# Mutating a nanobody against a family I36 peptidase inhibitor

The target was a peptidase inhibitor of family I36 from Nonomuraea.

Target sequence: MFGIRASLLALTLALTLAGPAGAADGFGRCPDGHLCLFRDFEGNGTIAWFRAGAPNLEPFGVKDARSAWNRTGRSYCLYASPGYVVHNATVPPGHKENLNPEIAYNSVRAC

Starting nanobody, numbered sequentially along the chain: QVQLVESGGGSVQAGGSLRLSCAASGSVSSLYVMGWFRQAPGKEREGVAALFVGSGKTYYANSVKGRFTVSLDNAKNTVYLQMNSLKPEDTALYYCAAILEPSPYYSGDDEPIYWGQGTQVTVSA

Every structure and binding outcome here came from computed predictions, not from measurements.

## 1. Y32R/Y59H

The first candidate replaced two binder tyrosines: Y32 in CDR1, which rested on target P55, and Y59 in CDR2, which lay against target S81 and P82. Incorporating Y32R/Y59H was predicted to reduce affinity sharply, so the starting nanobody remained the working design. No reliable binding pose emerged, and the pair alone could not show which mutation was responsible.

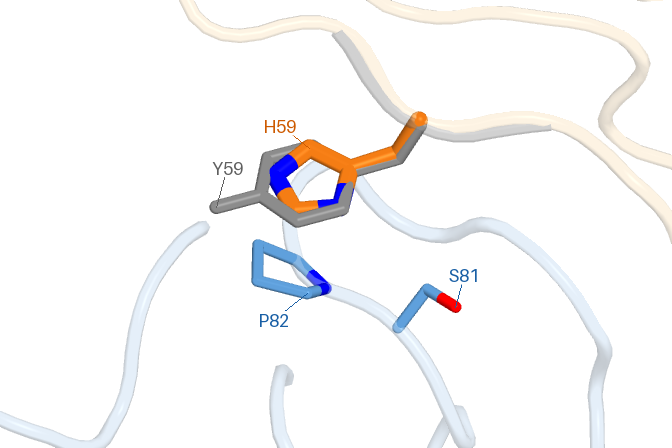
Y59H overlaid on the earlier pose, with the old side chain in gray, the new one in orange and target S81 and P82 in blue. Throughout, dashed lines are the polar contacts of just the one model drawn; some don't hold up in repeat predictions, and the text doesn't count them.

## 2. Y59Q/P104S

Glutamine replaced the binder ring beside target S81 and P82, while serine replaced a CDR3 proline with no stable target contact. Set against the working design, the predicted affinity came out far behind. The nanobody could not be placed with confidence. Losing the ring may have hurt, although the serine could also have loosened CDR3.

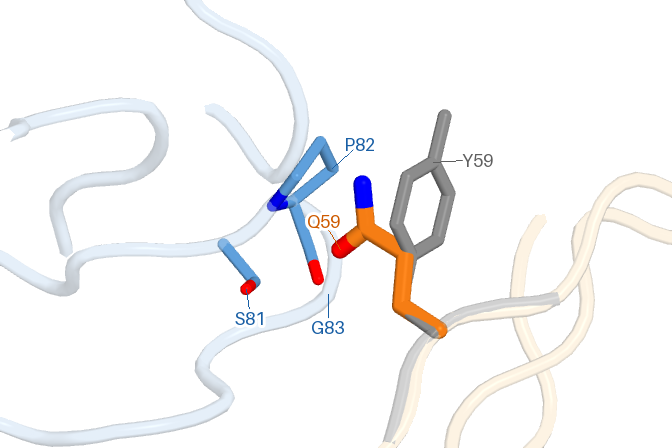
Y59Q overlaid on the earlier pose, with target S81, P82 and G83.

## 3. Y106R/S107E

Two neighbouring CDR3 residues, neither in consistent contact with the target, received opposite charges. The call for Y106R/S107E was that predicted binding was steeply down. No convincing pose remained, a loss the starting contacts did not explain.

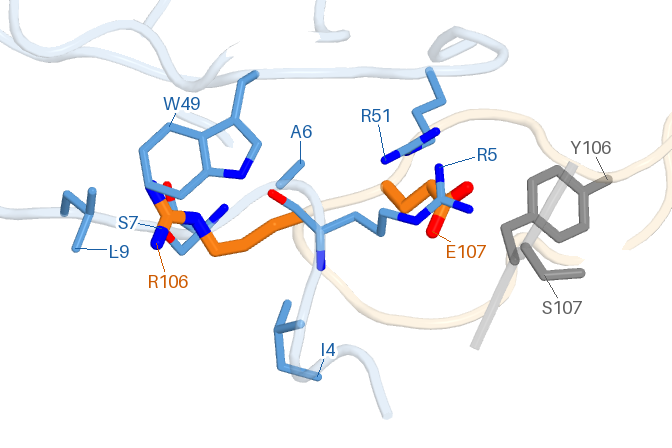
Y106R/S107E overlaid on the earlier pose, with target residues including R5, W49 and R51.

## 4. Y59I

This mutation exchanged the CDR2 ring on target S81 and P82 for a branched hydrocarbon. What Y59I did to modelled binding was weaken it severely. The pose became uncertain, suggesting that hydrophobicity alone could not stand in for tyrosine here.

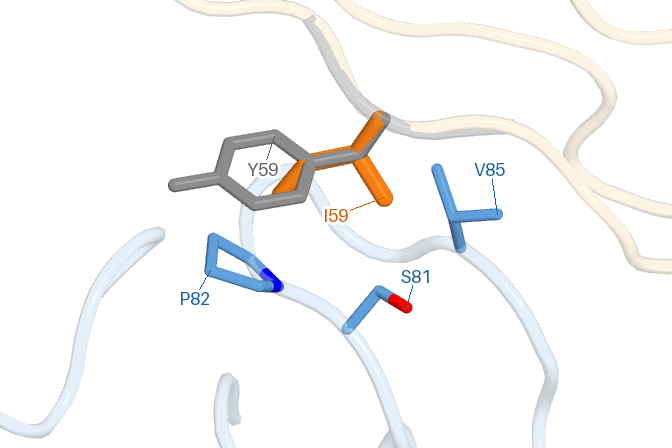
Y59I overlaid on the earlier pose, with target S81, P82 and V85.

## 5. Y59H

Histidine put a smaller, more polar ring where binder Y59 met target S81 and P82. Incorporating Y59H was predicted to leave affinity about the same, and the working design kept its tyrosine.

The histidine still lay against target P82, though no longer against S81. Aromatic faces often stack well on proline, so that contact was probably the one that mattered. The result also pointed to Y32R as the likely source of the damage in candidate 1.

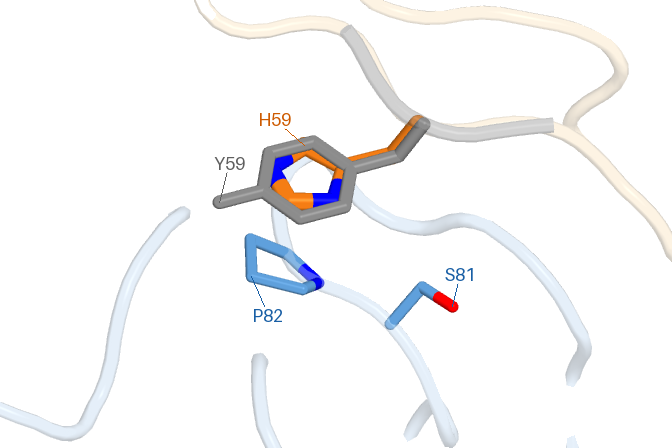
Y59H with target S81 and P82.

## 6. I99W

Binder I99, in CDR3, touched target P55 and Y84 and was changed to tryptophan. The computed affinity of this variant came out far behind the working design's. There was no dependable pose, perhaps because the double ring was too bulky for the space beside those two target residues.

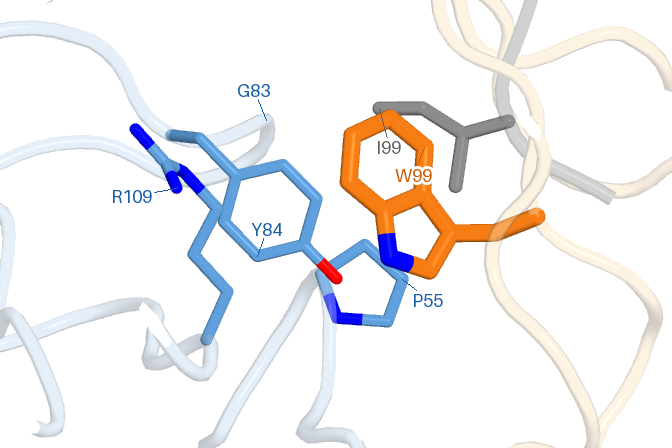
I99W with target P55, G83, Y84 and R109.

## 7. Y32F/Y106E

Y32F removed the hydroxyl from the CDR1 ring on target P55, and Y106E put an acid at a CDR3 position with no regular partner. The prediction for this pair was that binding was far down. The complex had no trustworthy arrangement. Both this candidate and candidate 3 placed a charge at binder position 106, but neither isolated its effect.

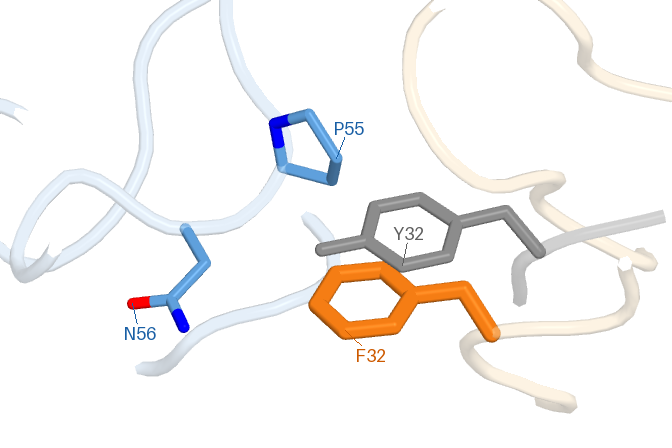
Y32F with target P55 and N56.

## 8. Y59W

Tryptophan enlarged the binder ring facing target S81 and P82. What Y59W did to predicted binding, relative to the working design, was reduce it. The drop was smaller than with isoleucine, although the pose was again uncertain. Ring size seemed to matter alongside aromatic character.

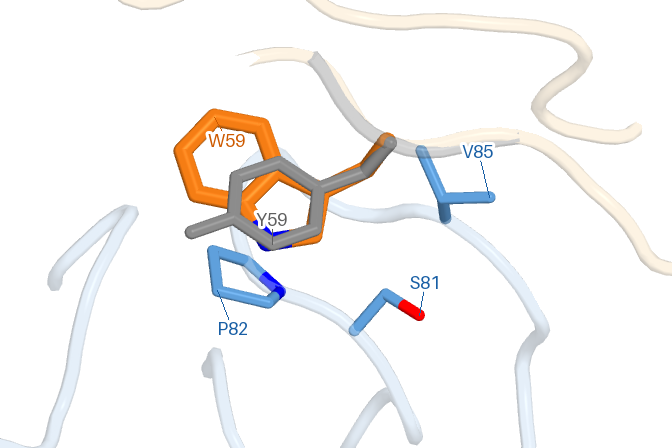
Y59W overlaid on the earlier pose, with target S81, P82 and V85.

## 9. F52Y

In CDR2, F52 nestled against target N56, P82 and G83, and this mutation added a hydroxyl to its tip. Incorporating F52Y was predicted to cut affinity drastically. No clear pose was found. The hydroxyl may have lacked room, or been buried without a hydrogen-bond partner.

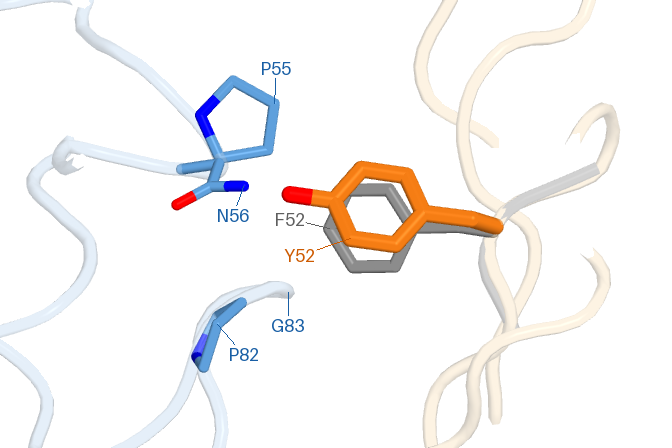
F52Y overlaid on the earlier pose, with target P55, N56, P82 and G83.

## 10. Y59N

A short amide replaced the binder tyrosine on target S81 and P82. The expected affinity came out far behind that of the working design, still the starting nanobody. The variant had no reliable pose. Since polar histidine had been tolerated, the likelier problem was the missing ring.

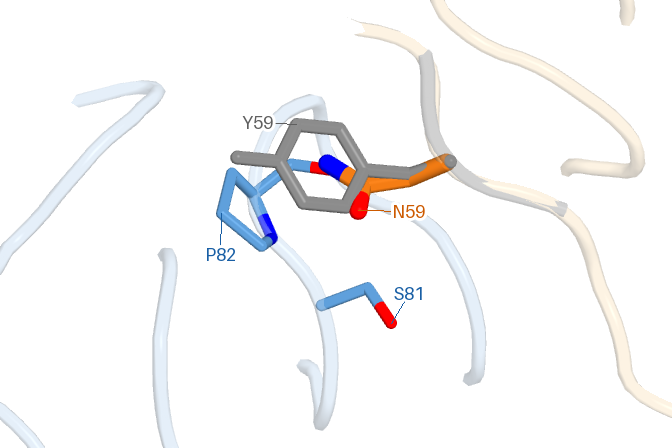
Y59N overlaid on the earlier pose, with target S81 and P82.

## 11. P104D

Aspartate replaced CDR3 P104, which had no lasting contact with the target. The call for P104D was that predicted binding was up, and this became the working design.

The aspartate found no steady partner either, but its binder neighbour Y105 now rested on target F60. Proline restricts the backbone, so replacing it may have let the loop bring that tyrosine into reach.

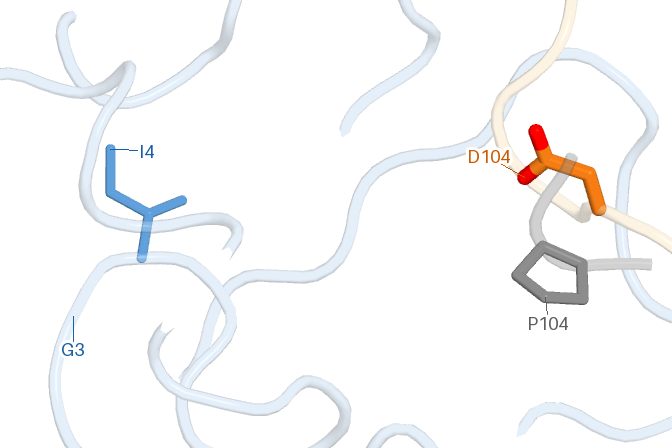
P104D with target G3 and I4.

## 12. V33Y

In CDR1, the small V33 touched target P55 and was exchanged for tyrosine. What V33Y did to modelled binding was improve it greatly, and it joined P104D in the working design.

The new ring kept target P55 and also reached G83 and Y84, probably filling space that valine had left open. The pose shifted too, bringing binder F37 against target R109, binder Y105 against target P59 and binder D110 against target F50. Some of the benefit may have come from this wider fit.

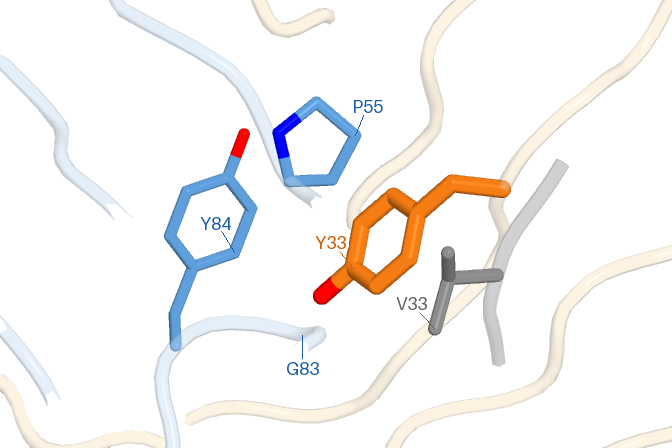
V33Y with target P55, G83 and Y84.

## 13. Y59L/G108N

Leucine replaced the binder ring on target S81 and P82. Asparagine replaced CDR3 G108, whose backbone by now formed hydrogen bonds with target R51 and the backbone of target W49. Incorporating Y59L/G108N was predicted to lower affinity heavily.

No credible pose survived. Either change could have contributed: leucine lacks an aromatic face, and asparagine adds bulk where the two backbones had come close.

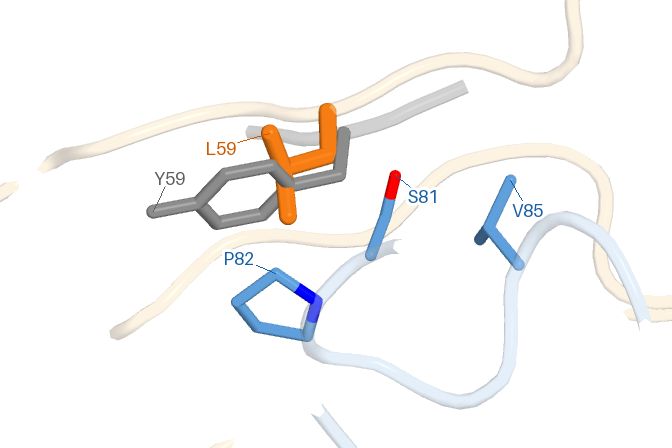
Y59L with target S81, P82 and V85.

## 14. Y105R

The CDR3 tyrosine lying on target P59 and F60 became arginine. Against the working design, its predicted affinity came out behind. The arginine only grazed target F60, and binder D110 lost its packing against target F50 and G53. A flexible, charged chain apparently covered this nonpolar patch less well than a ring.

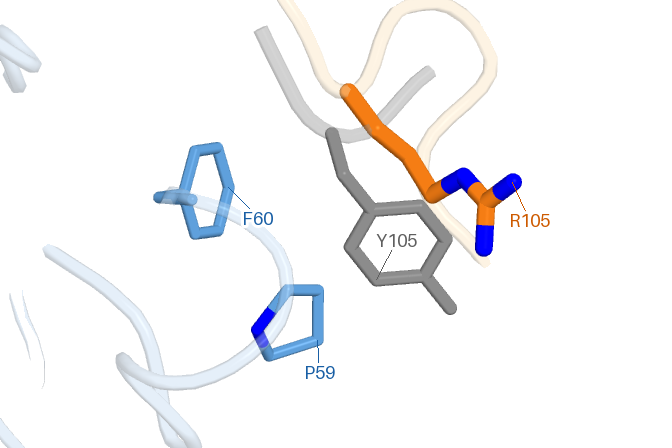
Y105R with target P59 and F60.

## 15. P112L

Leucine replaced CDR3 P112, which just brushed target A52. The call for P112L was that computed binding was down.

The leucine made no consistent contact, and the pose moved. Binder Y33 gained packing on target N56 and P82 and a hydrogen bond to N56, but left Y84. Binder F37 lost target R109, and binder F52 lost target P55. The proline may have served mainly to hold the loop's shape.

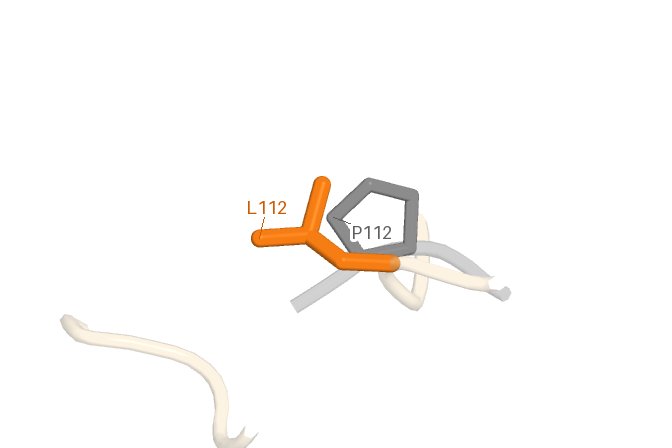
P112L with the old binder overlaid on the new pose and no target residue near enough to draw.

## 16. A50Q/S107I

A50 in CDR2 sat against target G83, while S107 in CDR3 touched target W49 and hydrogen-bonded to its backbone. What the swap to glutamine and isoleucine did to predicted binding was reduce it severely. The nanobody's placement became unreliable. Glutamine may have crowded a tight spot, and isoleucine has no hydroxyl to offer, but their effects could not be separated.

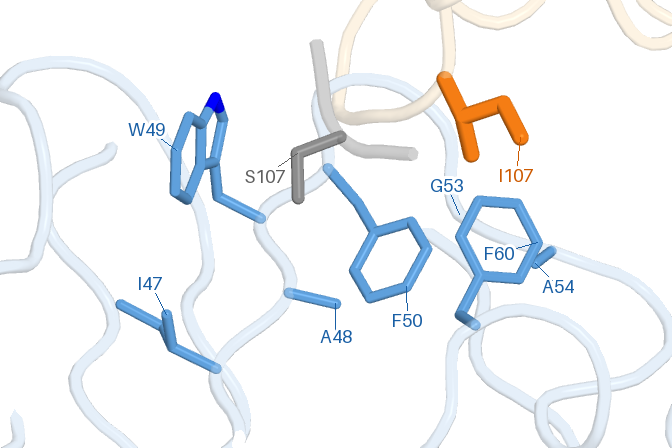
S107I overlaid on the earlier pose, with target residues including A48, W49 and F50.

## 17. Y105R/D110N

Arginine again replaced the binder ring on target P59 and F60. Alongside it, D110N neutralized a CDR3 aspartate that touched target F50, A52 and G53 and hydrogen-bonded to the target backbone at R51, A52 and G53. Incorporating both was predicted to reduce affinity.

Only glancing contacts remained at these positions, from the arginine to target F60 and from the asparagine to target F50, R51 and A52. Y105R alone had also fallen behind, so it could have accounted for the decline.

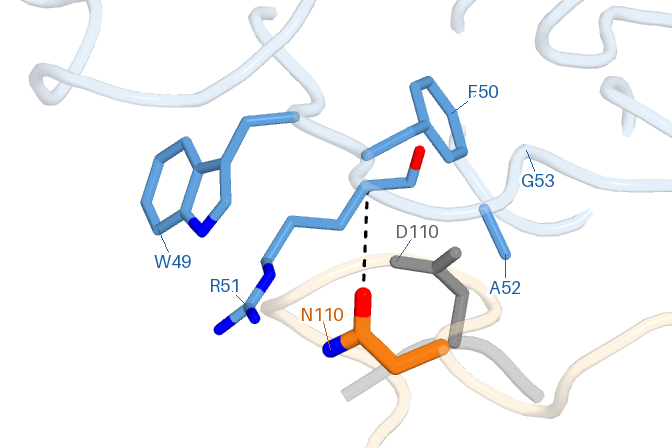
D110N with target W49, F50, R51, A52 and G53.

## 18. I99V/D110N

I99V trimmed one carbon from the CDR3 side chain on target P55 and Y84, while D110N again replaced the aspartate lying along target F50 to G53. The predicted affinity came out ahead, and both mutations entered the working design.

The valine kept only target P55, and the asparagine had no stable contact, so the contacts did not explain the gain. Neither mutation was tried alone, which left the credit with the pair.

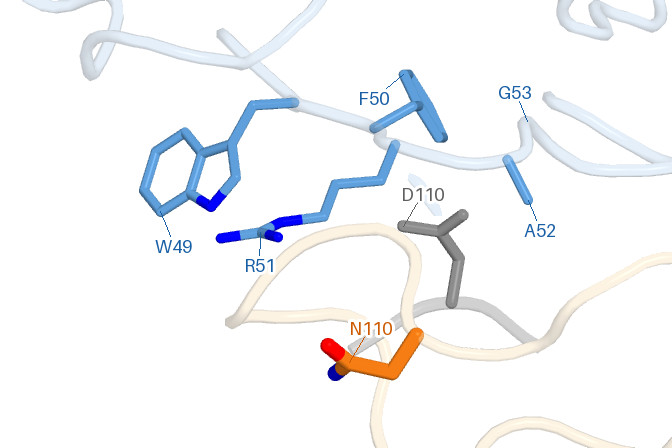
D110N beside the target stretch from W49 to G53.

## 19. Y33W

Tryptophan replaced the CDR1 tyrosine spanning target P55, G83 and Y84. The call for Y33W was that predicted binding was down, so tyrosine stayed. Tryptophan touched the same target residues, leaving no obvious cause. Its larger ring may simply have fitted less comfortably.

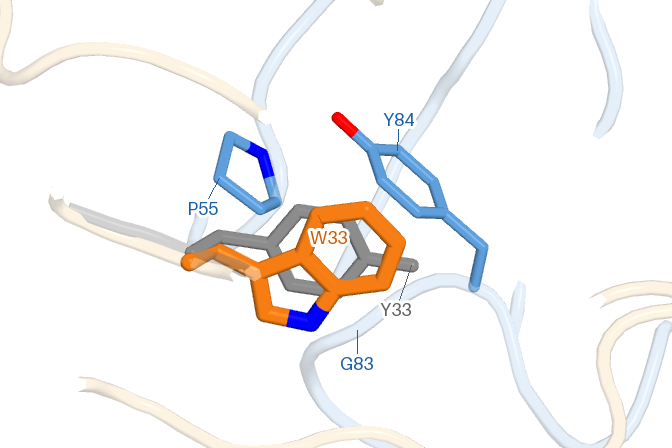
Y33W with target P55, G83 and Y84.

## The final design and what the target wanted

The best design carried V33Y/I99V/P104D/D110N. It was predicted to bind far better than the starting nanobody, with a confidently modelled interface.

Final sequence: QVQLVESGGGSVQAGGSLRLSCAASGSVSSLYYMGWFRQAPGKEREGVAALFVGSGKTYYANSVKGRFTVSLDNAKNTVYLQMNSLKPEDTALYYCAAVLEPSDYYSGDNEPIYWGQGTQVTVSA

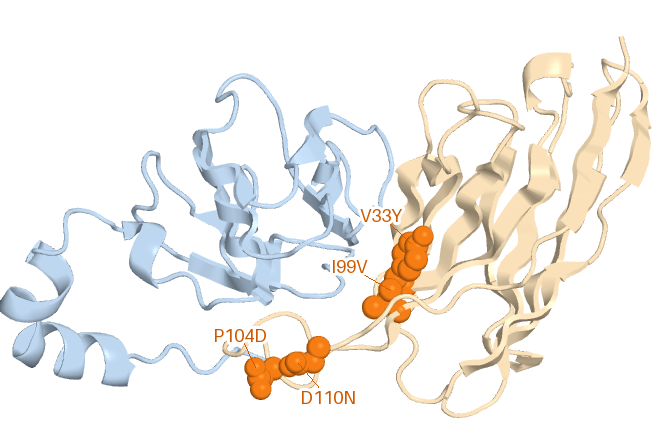
The final complex, with the target in pale blue, the binder in pale orange and the V33Y/I99V/P104D/D110N side chains as orange spheres.

The predictions favored closely fitted rings over target P55 and the stretch from S81 to Y84. Binder Y32, Y33, F52 and V99 gathered around target P55, with Y33 bridging to target G83 and Y84. Binder A50 met target G83, and binder Y59 covered target S81 and P82. Nearby, binder F37 and I113 lay against target Y84 and R109, and a backbone hydrogen bond linked binder R45 to target R109.

In the binder, the predictions preferred tyrosine over valine or tryptophan at 33, phenylalanine over tyrosine at 52, tyrosine or histidine at 59, and a compact aliphatic residue at 99. Further along CDR3, they favored aspartate at 104, tyrosine at 105 for target P59 and F60, proline at 112, and asparagine at 110 when paired with V99. Binder S107 kept a hydrogen bond to target W49, though the case for preserving it, like that for binder Y32, A50, Y106 and G108, rested on paired mutations.

The changes to avoid, by these predictions, were tryptophan at binder positions 33, 59 or 99, a nonaromatic residue at 59, an added hydroxyl at 52, arginine at 105 and leucine at 112.